Side-chain replacements in a minibinder against enamine/imine deaminase

Target, enamine/imine deaminase: MSIYRHKQGARLAEAVVSNGLIFLAGQVPENTDADARGQTENVLAQIDALLAELDSDKTKIVDVTIFLASLADYDAMNAAWDAWVPAGNVPARATVEAKLANPAWKVEIKLVAAR

Starting binder: DKYFTPKQYEKLRRGVARARAIAEEYEAEGKDVLITNVVDGAVADFTFTVTAPDGSVKIFTLRVNLN

Structure prediction before any mutation:
């Protein structure tokens, strides 16, 4: 069994690959002044880039958990999600409200993708 | 902080693919492989910890220059 830890820092790796599955660290927005739609778009773009580094892509995502600072942002998040998600290759998804580690974050996304 | 050019990202992706291929070779020999990637500036280091069935361990690093 092999484990690959991608871009490991002191506290976490940006991704861990095991048994053909890619486990991403929680992805958080860089554009904290944006509204929930803009923050979600930023997070989804980061996911695209990180999966590409690992020779994968969004069509291989199998499981997604979306954390929203407020469920009032559910429709704004889905506007970004629906524009991005690959038709015919949608992942299993849950969306929940949670107090995020930085109060400027409106969204955080955790996911698993196949390789 | 740092942004990679498209060429640098392709080199990183190829390094990740190479690390995967190396791990697959050791797994075919019945060994377990731990790989840690650290990126610092334009250098991507891949450190392998290979454990054989008898418990023996080999550690080495593949360094990839992204420039």
């Amino acid at each position: 069994m092999s484990i690959y830890r991608h871009k490991q820092g002191a506290r976490l790796a940006e991704a861990v690959v095991s048994n053909g599955l890619i486990f991403l660290a929680g992805q958080v927005p860089e554009n904290t002044d944006a509204d929930a739609r803009g923050q979600t778009e930023n997070v989804l773009a980061q996911i695209d880039a990180l999966l590409a580094e690992l020779d994968s892509d969004k069509t291989k995502i199998v499981d997604v958990t979306i954390f929203l600072a407020s469920l009032a942002d559910y429709d704004a998040m889905n506007a970004a999600w629906d524009a991005w998600v690959p038709a015919g290759n949608v992942p299993a998804r849950a969306t929940v409200e949670a107090k995020l580690a930085n109060p400027a974050w409106k969204v955080e996304i955790k996911l698993v993708a196949a390789r | 902080d740092k942004y990679f050019t498209p060429k640098q990202y392709e080199k990183l992706r190829r390094g990740v693919a190479r690390a995967r291929a190396i791990a697959e070779e050791y797994e075919a020999e019945g060994k377990d492989v731990l790989i840690t990637n650290v990126v610092d500036g334009a250098v991507a280091d891949f450190t392998f910890t290979v454990t054989a069935p008898d418990g023996s361990v080999k550690i080495f690093t593949l360094r990839v220059n992204l420039n």

Every structure and binding verdict here comes from computation rather than experiment.

1. What does I35->K, in the binder's first strand, do to the starting design? Prediction: It makes a poorer predicted binder, so the start remains the baseline. I35 pairs its backbone with target I3 and R5 and rests against target Y4. The lysine variant cannot be placed reliably, perhaps because a charge is costly to bury beside that ring.

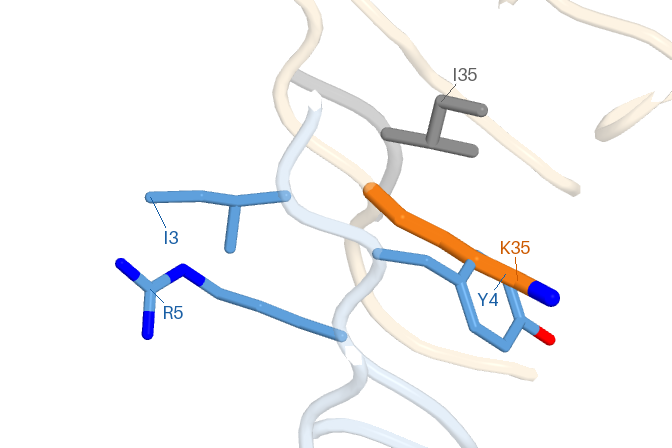
I35->K laid onto the earlier design's pose, with the old side chain gray, the new one orange, and target I3, Y4 and R5 blue. Each close-up shows one of several predicted models, with close polar atoms joined by dashes; only those that persist from model to model count as bonds in the text.

2. How does R20->F, in the first helix, fare? Prediction: The variant is a better predicted binder and becomes the baseline. The arginine lies against target R115, bringing like charges together, whereas phenylalanine nestles among target Y4, V17 and R115. The gain probably combines relief from repulsion with hydrophobic packing, despite lost binder contacts with target M1 and S2.

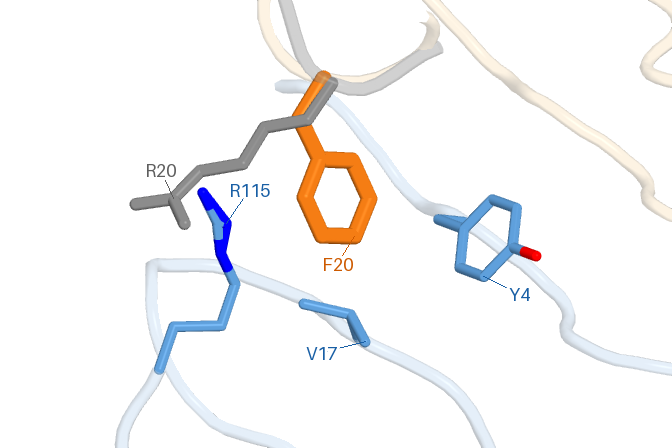
R20->F with target Y4, V17 and R115.

3. What follows from L12->Y in the same helix? Prediction: Binding is less likely, by the model, and L12 stays. Leucine touches target H6 and E53; tyrosine keeps both, hydrogen-bonds to H6 and reaches target K7. Other hydrogen bonds appear, but binder R13, V16 and N37 lose contacts with target D55, L54 and H6, respectively. The larger ring may shift its neighbors.

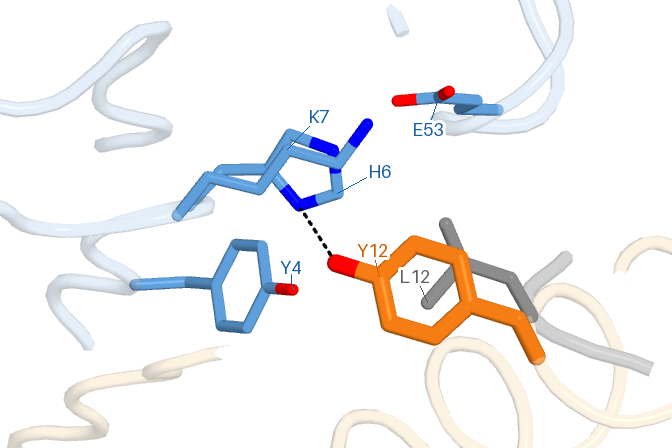
L12->Y with target Y4, H6, K7 and E53.

4. And R13->H, one residue along? Prediction: This step is predicted to destabilize the complex and is dropped. Arginine forms a salt bridge with target D55. Histidine still touches and hydrogen-bonds to D55, but being mostly neutral, it is probably a weaker partner for a carboxylate.

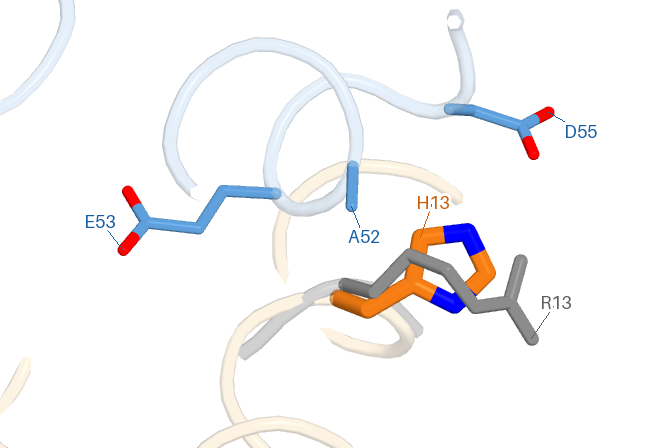
R13->H with target A52, E53 and D55.

5. Back on the first strand, what about V33->I? Prediction: Modelled binding is about the same, so the baseline stands. Isoleucine retains valine's backbone bond to target I3, adds one to target M1 and touches target S2. Extra contacts need not bring a gain.

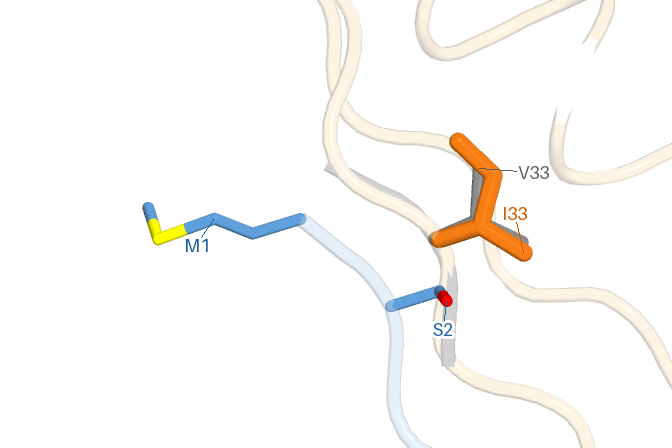
V33->I with target M1 and S2.

6. What happens with V16->M in the helix? Prediction: The result is a poorer predicted binder, and V16 is retained. Valine fits against target Y4 and L54, while the methionine variant has no dependable modelled arrangement. Its longer side chain may overfill the space.

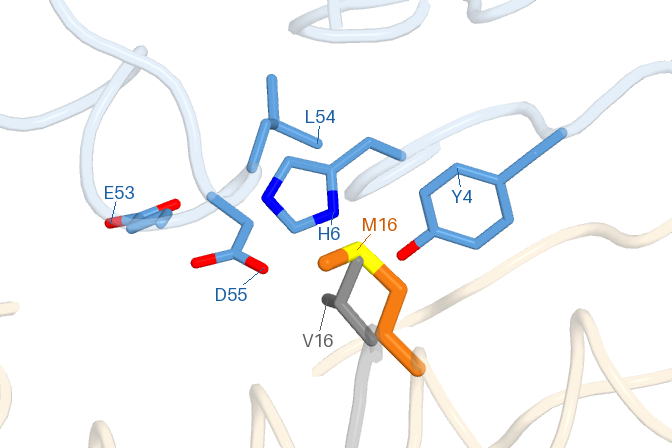
V16->M with target Y4, H6, E53, L54 and D55.

7. How do Y3->H in the opening loop and A17->N in the helix perform together? Prediction: The pair is predicted to stabilize the complex, and both enter the baseline. Y3 hydrogen-bonds to target E30, which histidine only grazes. Where alanine has no lasting contact, N17 lies against target D55 and hydrogen-bonds to it and to target R115. An amide can donate to one and accept from the other, though this step isolates neither replacement.

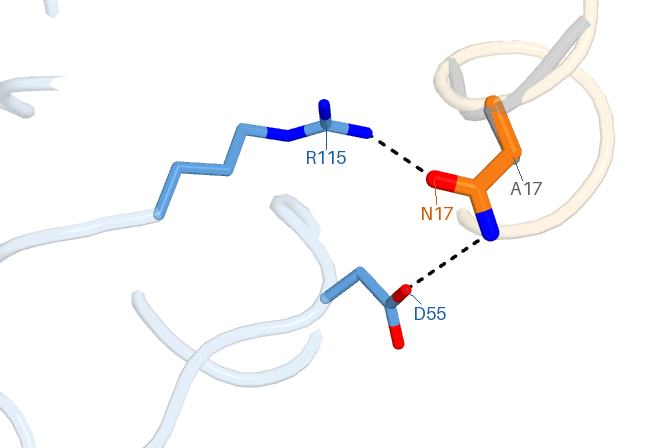
A17->N with target D55 and R115.

8. What does F20->D do in the helix? Prediction: By the model, this variant is far less likely to bind, so F20 stays. No trustworthy placement emerges. Aspartate might seem a natural partner for target R115, but it removes the ring that also covers target Y4 and V17, suggesting that nonpolar packing matters more here than an opposite charge.

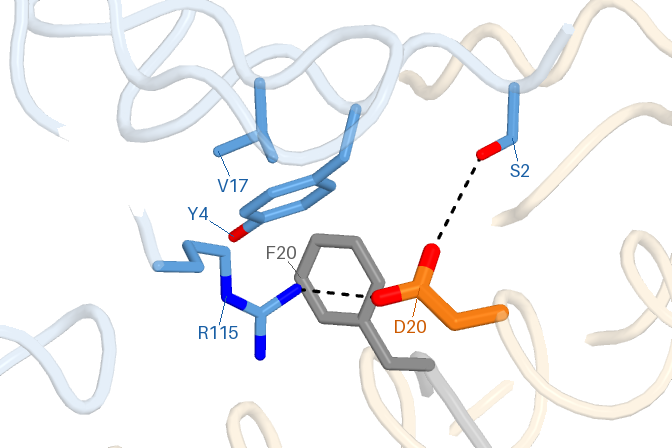
F20->D with target S2, Y4, V17 and R115.

9. Near the start of the helix, what comes of Y9->F? Prediction: Computed binding hardly changes, and the baseline holds. Both rings lean on target E53, and phenylalanine also touches target A52. The tyrosine hydroxyl appears to contribute little.

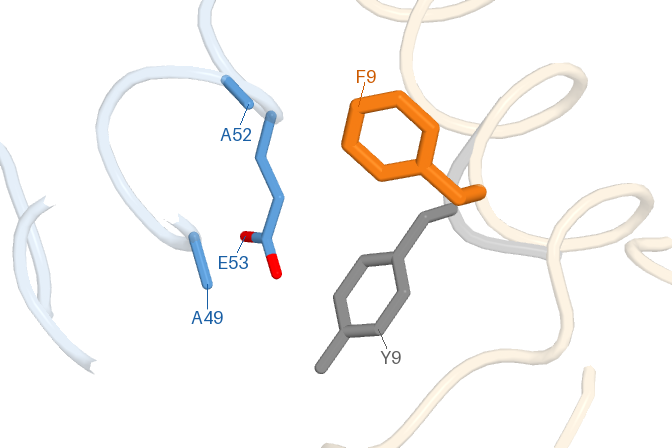
Y9->F with target A49, A52 and E53.

10. And Y9->R at the same position? Prediction: Arginine gives a better predicted binder and is carried forward. It preserves the packing against target E53 and adds a salt bridge to it, while binder K2 gains a hydrogen bond to target Q46. Charge pairing plausibly supplies what neither ring can.

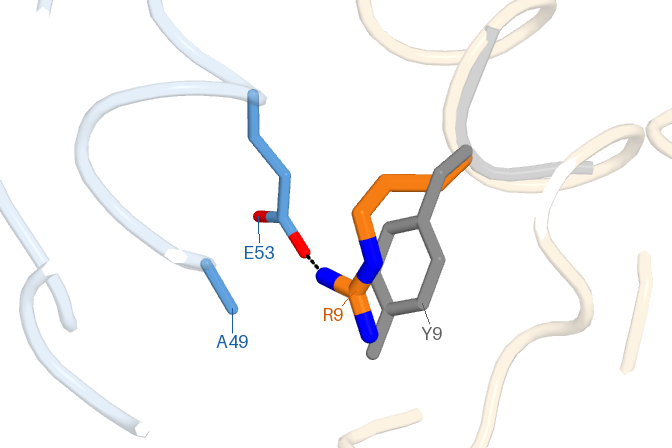
Y9->R with target A49 and E53.

11. What results from D1->S and K2->N in the loop, with L34->N and T36->V in the first strand? Prediction: The combination is more likely to bind, by the model, and becomes the baseline. D1 only brushes target K7, whereas S1 hydrogen-bonds to target E30 and touches Q46. N2 trades lysine's links to those target residues for a hydrogen bond and packing with K7. N34 largely loses leucine's contact with target I3, while V36 keeps threonine's contact with target Q8 and adds R5. No single replacement can take the credit.

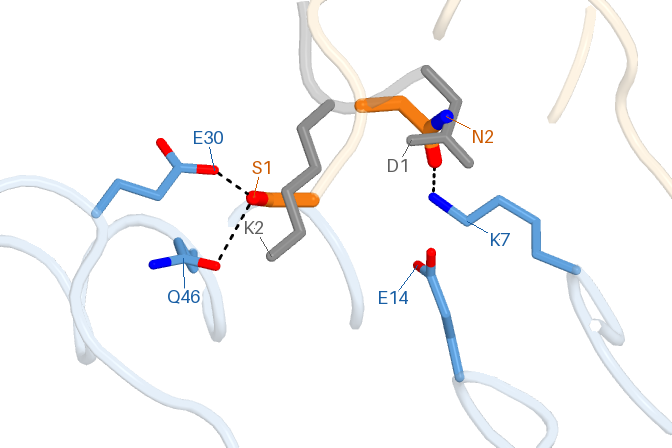
K2->N and D1->S with target K7, E14, E30 and Q46.

12. Where does F4->H, in the loop, leave the design? Prediction: It is a comparable predicted binder, and F4 remains. Phenylalanine merely skims target K7 and E53, and histidine has no persistent partner, suggesting a peripheral position. Binder N2 and N17 lose hydrogen bonds to target K7 and D55 without evident cost.

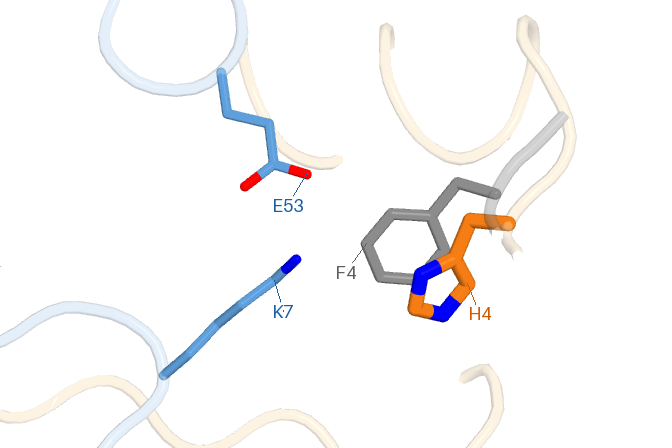
F4->H with target K7 and E53.

13. How does the first strand respond to I35->F? Prediction: The complex is predicted to be about as stable, so I35 stays. Phenylalanine maintains the backbone bonds to target I3 and R5 and the packing with Y4, and also leans on I3. Together with step 1, this suggests that nonpolar character matters more than exact size.

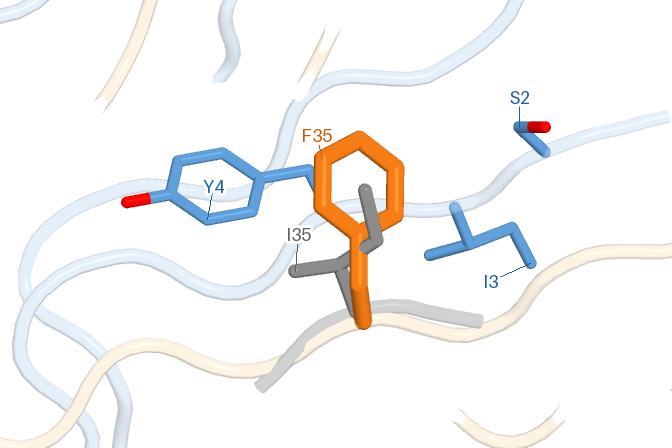
I35->F with target S2, I3 and Y4.

14. What of E10->D in the helix with N34->L in the strand? Prediction: Binding is about equally likely, by the model, and neither is adopted. Neither acid at binder position 10 steadily engages the target. Leucine restores the packing with target I3 that asparagine scarcely makes, so that contact seems to count for little.

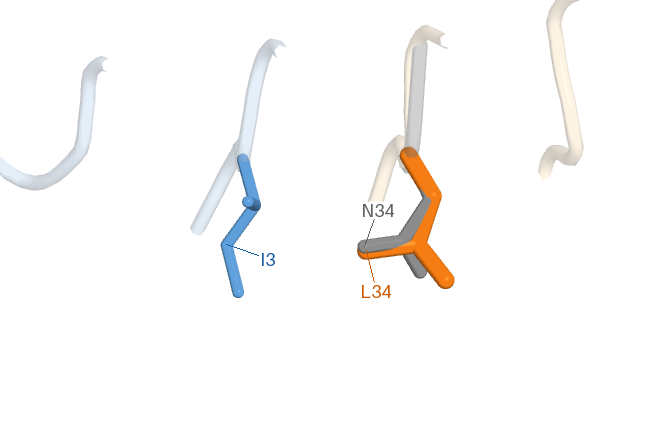
N34->L with target I3.

15. What happens when S1->F in the loop joins R9->E, F20->V and E27->D in the helix? Prediction: Together they yield a poorer predicted binder, leaving the baseline intact. F1 stays near serine's target partners, E30 and Q46, and adds A45. E9 forfeits the salt bridge to target E53, V20 touches target R115 but no longer Y4 or V17, and D27 hydrogen-bonds to target M1 instead of S2. Binder R13 also loses its bridge to target D55. The lost bridges and packing are plausible causes, but cannot be separated.

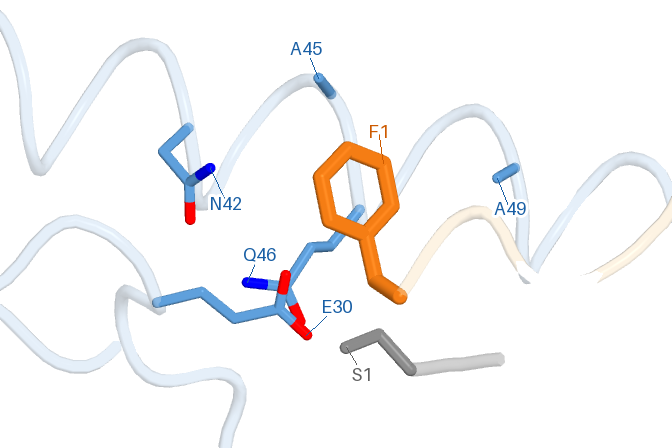
S1->F with target E30, N42, A45, Q46 and A49.

16. How do R13->P in the helix and F46->Y in the second strand fare? Prediction: They are predicted to destabilize the complex and are set aside. Either ring at binder position 46 meets target Y4. Proline retains contact with target E53 but lacks arginine's bridge to D55, and binder R9 loses its hold on E53. Proline may distort the helix, although its effect is not isolated.

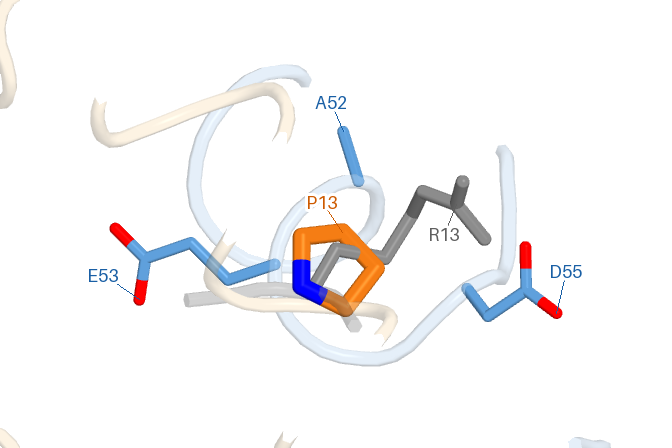
R13->P with target A52, E53 and D55.

The best design overall is the baseline from step 11, a far better predicted binder than the start: SNHFTPKQREKLRRGVNRAFAIAEEYEAEGKDVNIVNVVDGAVADFTFTVTAPDGSVKIFTLRVNLN

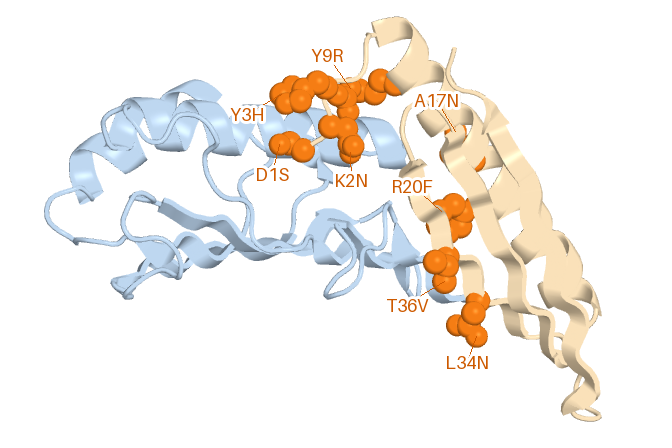
The final complex, with the target pale blue, the binder pale orange, and side chains that differ from the start as orange spheres.

What, then, does this target want? The predictions favor a binder strand that pairs through V33, I35 and N37 with the target's N-terminal backbone, and nonpolar side chains around target Y4: a compact valine at binder position 16, phenylalanine at 20, and isoleucine or phenylalanine at 35. Along the helix they favor leucine at 12 and arginines at 9 and 13, facing target E53 and D55. Polar S1, N2 and N17 on the binder, along with V36, have support only in combinations. The predictions disfavor lysine at binder position 35, either charge at 20, larger side chains at 12 or 16, and replacements at 13 that sacrifice the salt bridge.